Changing a nanobody against a tetratricopeptide repeat protein

The target was a tetratricopeptide repeat protein from Streptomyces decoyicus.

Target sequence: MAASSLDNGSTLSSRHQLGRFLAVAGHAEEALRELRDVISEQEQLHGPDHPRTFDTCYDHACVTGVVCHPRQSRPLLLALERDCRRVLGDEHAQTVRVRERLAAGERPWNASGDE

Starting nanobody sequence: QVQLVESGGGLVQAGDSLRLSCAASGRTFSILTMAWFRQAPGKEREFVAAISWLSGSTYYADSVRGRFTISKDNAKNTVNLRMNSLKSEDTAIYYCAASEGYISSSAGSRGYYDYWGQGTQVTVSS

Computed backbone of the complex, before any changes:
């Protein structure tokens, strides 16, 4: 039976949270797959510049550093910081979060929250 | 480093179709956005189309929407531009570009892209 393909904010938020839980549980490659799919649907639903899309991109960038190497997450985070700053502003919480992640360097990322 | 090589340009008549290809080589695993730009004589380089390597989402300049299609082939590390219903104003050097960033509304800006090809000439005669 094919699953319903509902494209709404509530469903995407739940799937984003699933991606975070998968990462915390050590299923980083599964997390990347889920986060990628969520980003794709968020881009179609409300665009690439939406705060919810930025939020999912942040998690995807961080998990990429876990699966591959921290140096592979850095270019992603640099680009994301620029877009967050342009769209949301220099002092916006999402912009600051990305900047702080960049400043942390290779210090392990924590999917549970605080940077 | 990433190297980009365009191919498929040429001389065609208005109304014809043409397919451009861009092959990426080098450290391509970090590339998340690819695009085509073009530059007509005496004009600034302008955005044509972009594609997210991550999601496959596509974006187009208004002047080409409905006529051009950007697509990707992950296995070959190529991006393609199918150009239908060509007009004389489509005459330009077409450049492939790539970025290590997630696609965003900044994808229409030259400054968003880290890597550029040498370009391929498309000439549309009436």

All structures and effects on binding described here were predicted by computer, not measured in a laboratory.

Trial 1. The starting nanobody, the first baseline, received L to V at position 54 and S to A at 55, both in CDR2. L54 had rested against target R36, I39 and H60, while S55 touched target S40 and hydrogen-bonded to target E43. Consider this pair, which tended to worsen predicted binding. The variant could not be placed reliably. Shorter reach or the missing hydroxyl may have been responsible.

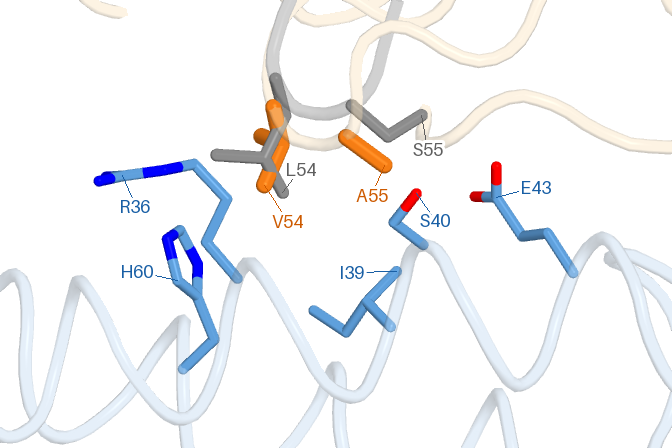
Binder changes L to V at 54 and S to A at 55, with old side chains gray, new ones orange, and target R36, I39, S40, E43 and H60 blue. These views use one predicted model apiece and draw its polar contacts as dashes; the text counts only contacts that most of the models share.

Trial 2. The changes were F to D at position 29 in CDR1 and S to I at 109 in CDR3. F29 had lain against target Q72; S109 had no lasting contact. Once both were made, the binder was predicted to grip more loosely than the baseline. No dependable arrangement emerged, though trading an aromatic contact for a charge was one possible cost.

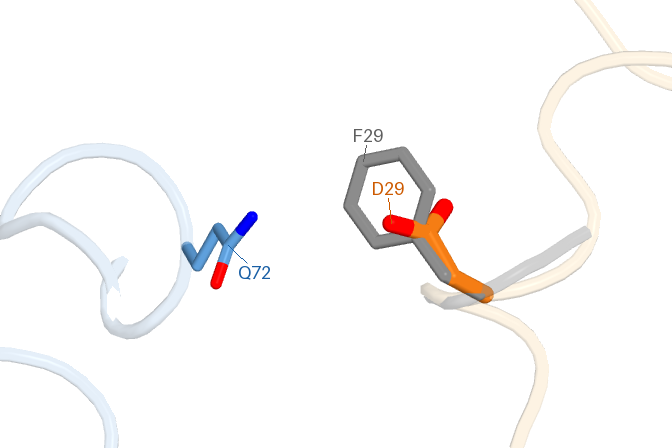
F to D at binder position 29, beside target Q72.

Trial 3. CDR3 received S to D at position 106 and D to S at 114. S106 had hydrogen-bonded to target D83 and R86; D114 had no regular partner on the target. Predicted binding after these changes: improved, and both entered the baseline. D106 formed a salt bridge with target R86, which perhaps outweighed repulsion from nearby target D83. The contribution of position 114 could not be separated.

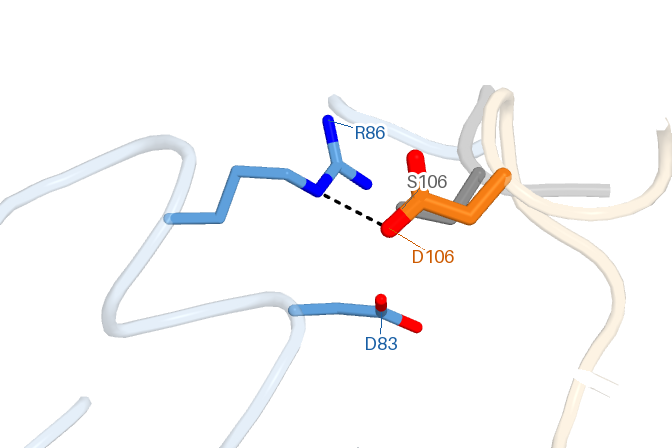
S to D at binder position 106, with target D83 and R86.

Trial 4. This trial combined S to Q at position 57 in CDR2 with E to H at 100 in CDR3. S57 had hydrogen-bonded to target E43, and E100 had touched target P75. Consider this combination, which tended to weaken modelled binding. H100 kept its contact, but Q57 only grazed target E43 and Q44. Among shifts elsewhere, binder Y112 left target R82. The lost hydrogen bond plausibly contributed.

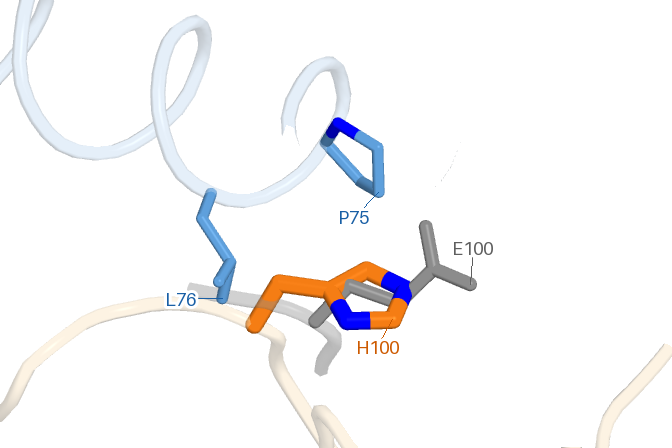
E to H at binder position 100, with target P75 and L76.

Trial 5. The changes were L to V at position 54 and D to S at 106. L54 had contacted target R36, I39 and H60, and D106 had paired with target R86. Once both were made, the expected grip was far looser than the baseline's. The binder's placement was uncertain. Shortening a hydrophobic side chain while removing the salt bridge probably weakened CDR2 and CDR3 contacts together.

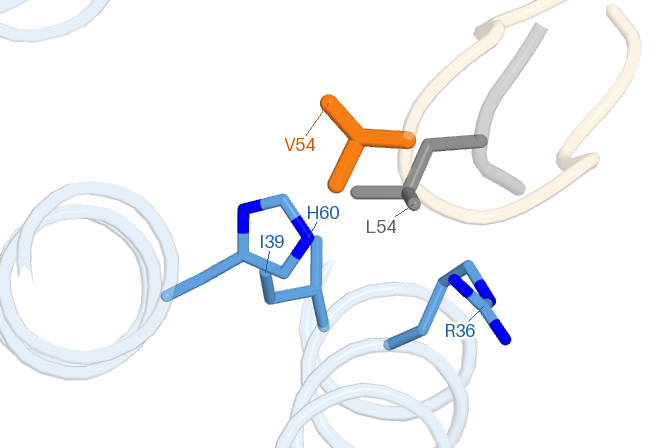
L to V at binder position 54, with target R36, I39 and H60.

Trial 6. The single change was G to I at position 101 in CDR3, where glycine had brushed target A79. Computed binding after this change: greatly reduced. I101 settled against A79, but binder L32, S57 and E100 lost their respective contacts with target L76, E43 and P75. The added bulk apparently shifted the interface, and new hydrogen bonds from binder S52 and S55 seemed not to compensate.

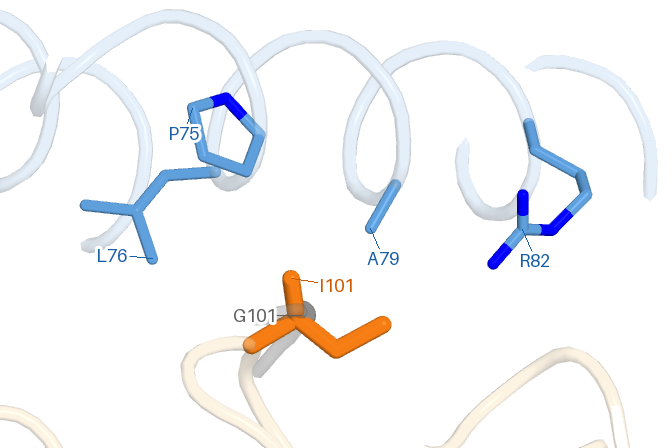
G to I at binder position 101, with target P75, L76, A79 and R82.

Trial 7. CDR3 received E to D at position 100 and Y to L at 112. The old residues had leaned on target P75 and R82, respectively. Consider these changes, which tended to worsen predicted binding sharply. D100 only skimmed target A79, L112 found no stable contact, and binder Y102 lost its packing against target A61. The smaller side chains may have lacked the necessary reach.

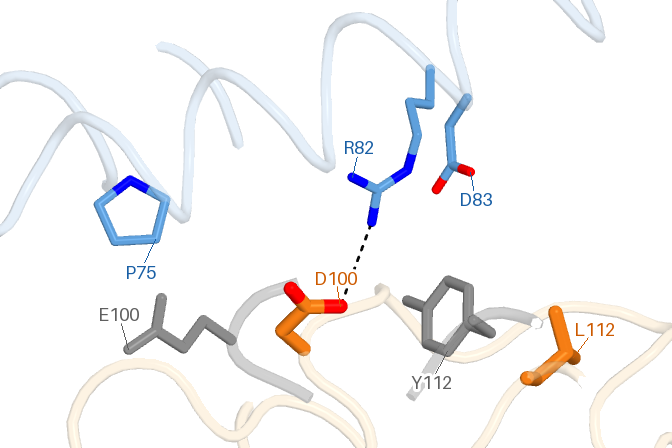
E to D at binder position 100 and Y to L at 112, with target P75, R82 and D83.

Trial 8. The changes were R to Q at position 27 in CDR1 and S to V at 57. R27 had sat near the similarly charged target R71, and S57 had hydrogen-bonded to target E43. Once both were made, the binder was predicted to grip more tightly, and it became the baseline. Q27 made no lasting contact, V57 nestled against target E43, Q44 and P48, and binder S52 gained a hydrogen bond to E43. Reduced repulsion, broader packing or both could explain the gain.

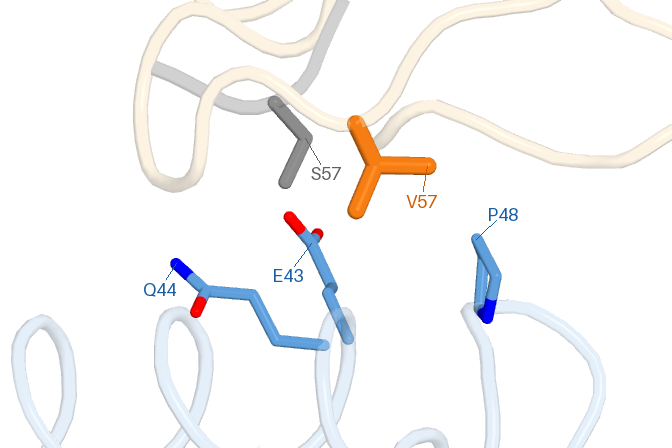
S to V at binder position 57, with target E43, Q44 and P48.

Trial 9. The change was G to I at position 101, where glycine had lightly touched target L76 and A79. Modelled binding after this change: improved, so I101 joined the baseline. It lay across target P75, L76 and A79, a nonpolar helical patch suited to isoleucine, although binder S104 lost packing against target D83. The contrast with trial 6 showed that context mattered. Perhaps CDR2, no longer relying on the S57 hydrogen bond, now tolerated extra bulk in CDR3.

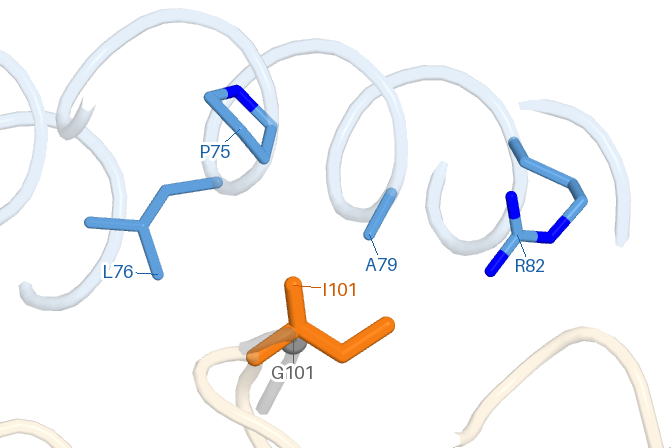
G to I at binder position 101, beside target P75, L76, A79 and R82.

Trial 10. CDR1 received L to W at position 32, where leucine had made glancing contact with target R36 and L76. Consider this change, which tended to leave predicted binding about the same; the baseline stood. W32 reached target R36, I39 and H60, but binder L54 lost target I39 and its backbone hydrogen bond to target S40. The gains and losses seemingly cancelled.

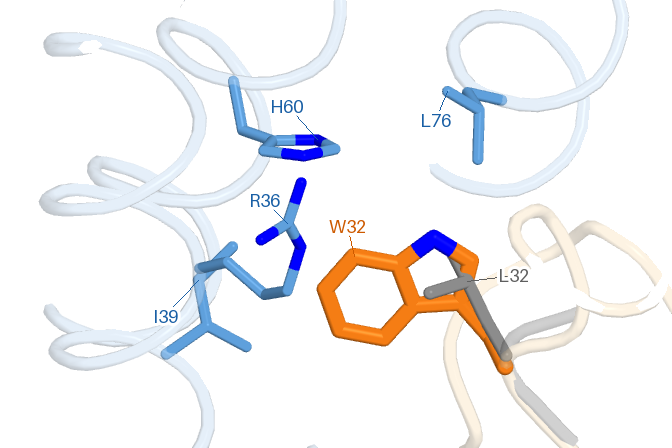
L to W at binder position 32, with target R36, I39, H60 and L76.

Trial 11. The changes were F to M at position 29 and S to D at 52 in CDR2. F29 had grazed target R36, and S52 had hydrogen-bonded to target E43. Once both were made, the computed grip was much looser than the baseline's. There was no trustworthy complex to inspect, but aspartate would probably have repelled the glutamate that serine had bonded to.

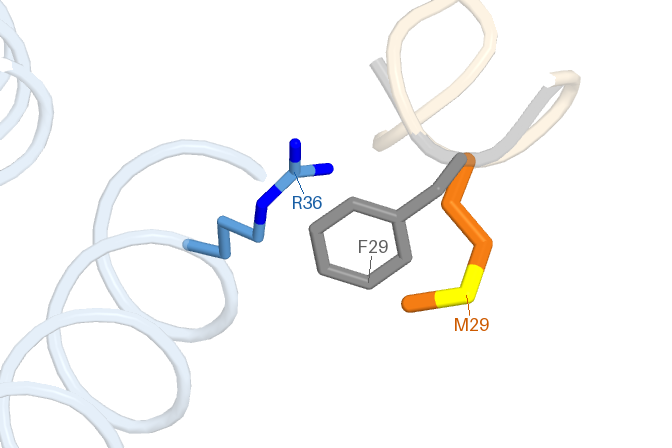
F to M at binder position 29, with target R36 and the variant laid onto the earlier design's pose.

Trial 12. The change was L to Q at position 54. Leucine had rested against target R36, I39 and S40, with a backbone hydrogen bond to S40. Predicted binding after this change: reduced. Q54 hydrogen-bonded to target D37 and still touched S40, but gave up the other contacts, and binder V57 lost target Q44. A new polar bond apparently could not replace leucine's hydrophobic fit.

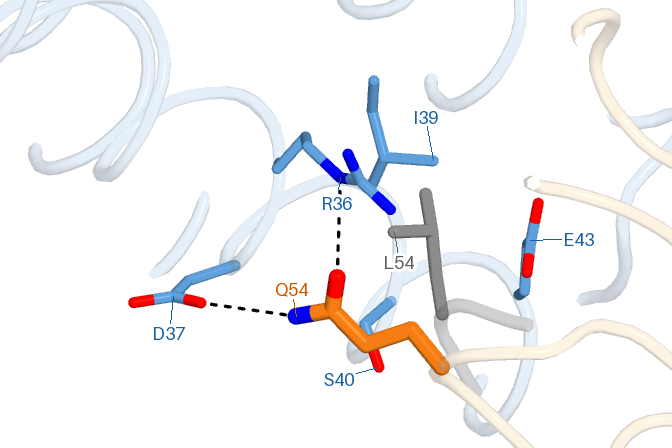
L to Q at binder position 54, with target R36, D37, I39, S40 and E43.

Trial 13. This trial paired S to A at position 30 in CDR1 with Y to R at 102 in CDR3. S30 had no persistent contact. Y102 had lain against target C57, H60 and L76, hydrogen-bonding to H60 and the target backbone at C57 and A61. Consider this pair, which tended to worsen modelled binding greatly. A30 brushed target R36, while R102 turned toward target P48 and formed salt bridges with target D49 and D83. Binder S55 and V57 also lost contacts. The salt bridges probably could not make up for the tyrosine's fit.

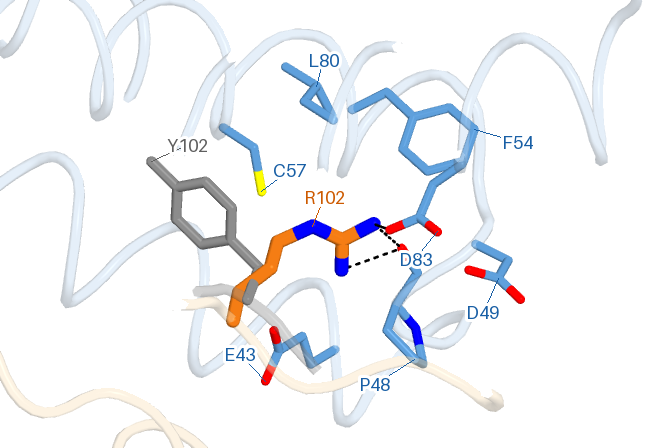
Y to R at binder position 102, with target residues including P48, D49, F54, C57 and D83.

Trial 14. The changes were S to L at position 52 and Y to R at 112. S52 had hydrogen-bonded to target E43, and Y112 had skimmed target D83. Once both were made, the binder was expected to grip far more loosely than the baseline. Its position remained unresolved. Leucine's bulk and lack of a hydroxyl were plausible causes, though the arginine may have contributed.

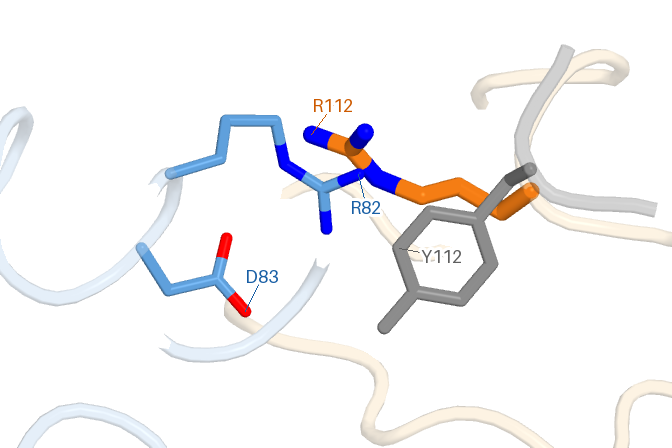
Y to R at binder position 112, with target R82 and D83.

Trial 15. The binder received S to K at position 52 and I to V at 101. S52 had bonded to target E43, and I101 had covered target P75, L76 and A79. Computed binding after these changes: greatly reduced. New contacts could not be assigned reliably. Lysine may have been too long despite its complementary charge, or valine too short for the patch.

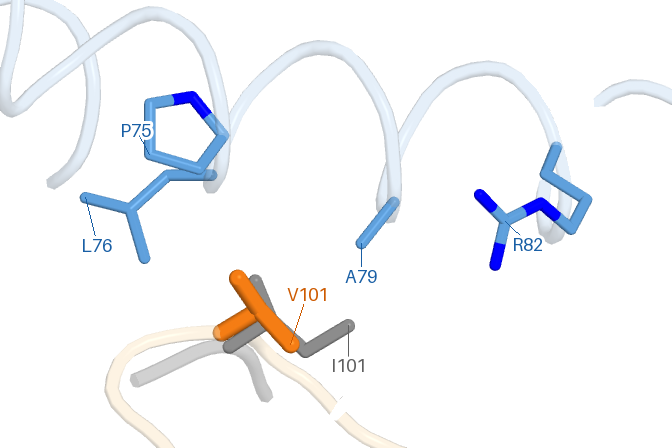
I to V at binder position 101, with target P75, L76, A79 and R82.

Trial 16. The changes were F to W at position 29 and S to R at 55. F29 had brushed target R36; S55 had touched target S40, E43 and Q44, hydrogen-bonding to E43. Consider this combination, which tended to weaken predicted binding severely. The binder sat differently, with W29 against target E29, L32, R33 and V67, and R55 forming salt bridges with target D49 and D83 near the positive target R86. The larger side chains may not have fitted the earlier arrangement.

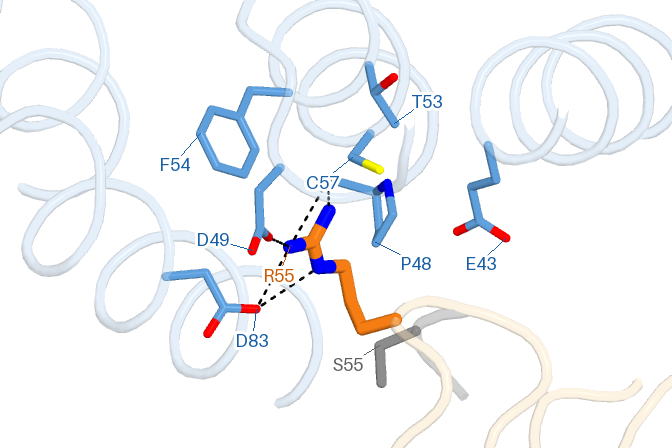
S to R at binder position 55, with the old binder laid onto the new pose and target residues including E43, P48, D49, F54 and D83.

The best design came from trial 9 and was predicted to bind far better than the start. It carried R to Q at position 27, S to V at 57, G to I at 101, S to D at 106 and D to S at 114.

Final nanobody sequence: QVQLVESGGGLVQAGDSLRLSCAASGQTFSILTMAWFRQAPGKEREFVAAISWLSGVTYYADSVRGRFTISKDNAKNTVNLRMNSLKSEDTAIYYCAASEIYISSDAGSRGYYSYWGQGTQVTVSS

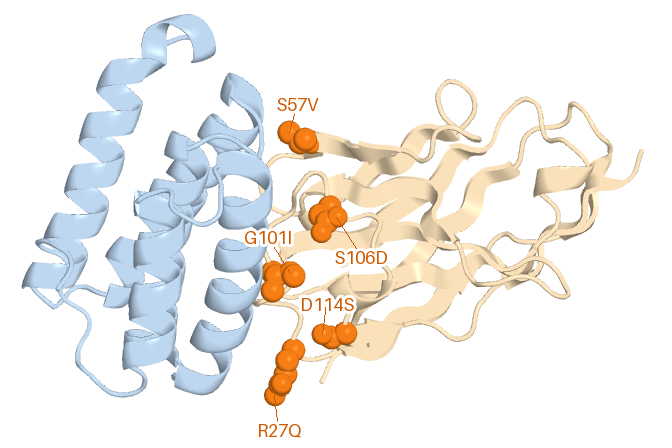
The whole final complex, with the target pale blue, the binder pale orange and side chains that differ from the start as orange spheres.

In the confidently modelled final interface, CDR2 and CDR3 carried the contacts. In CDR2, the predictions favored small hydroxyl side chains at 52 and 55 for target E43, leucine at 54 against target R36, I39 and S40, and valine at 57, which joined binder Y59 and I103 around target P48. In CDR3, they favored isoleucine at 101 for the target's P75, L76 and A79 patch, and tyrosine at 102 beside target C57 and H60. Binder S104, S105 and D106 supplied short polar or acidic groups to the charged region around target D49, D83 and R86. Of these preferences, only those at 54 and 101 were tested by single changes, and I101 helped only with Q27 and V57 present.

The predictions argued against bulky or charged residues at binder position 52, shorter or polar ones at 54, and arginine at 55 or 102, although most of that evidence came from paired changes. Overall, they favored adding close packing while preserving the fit of the neighbouring loops.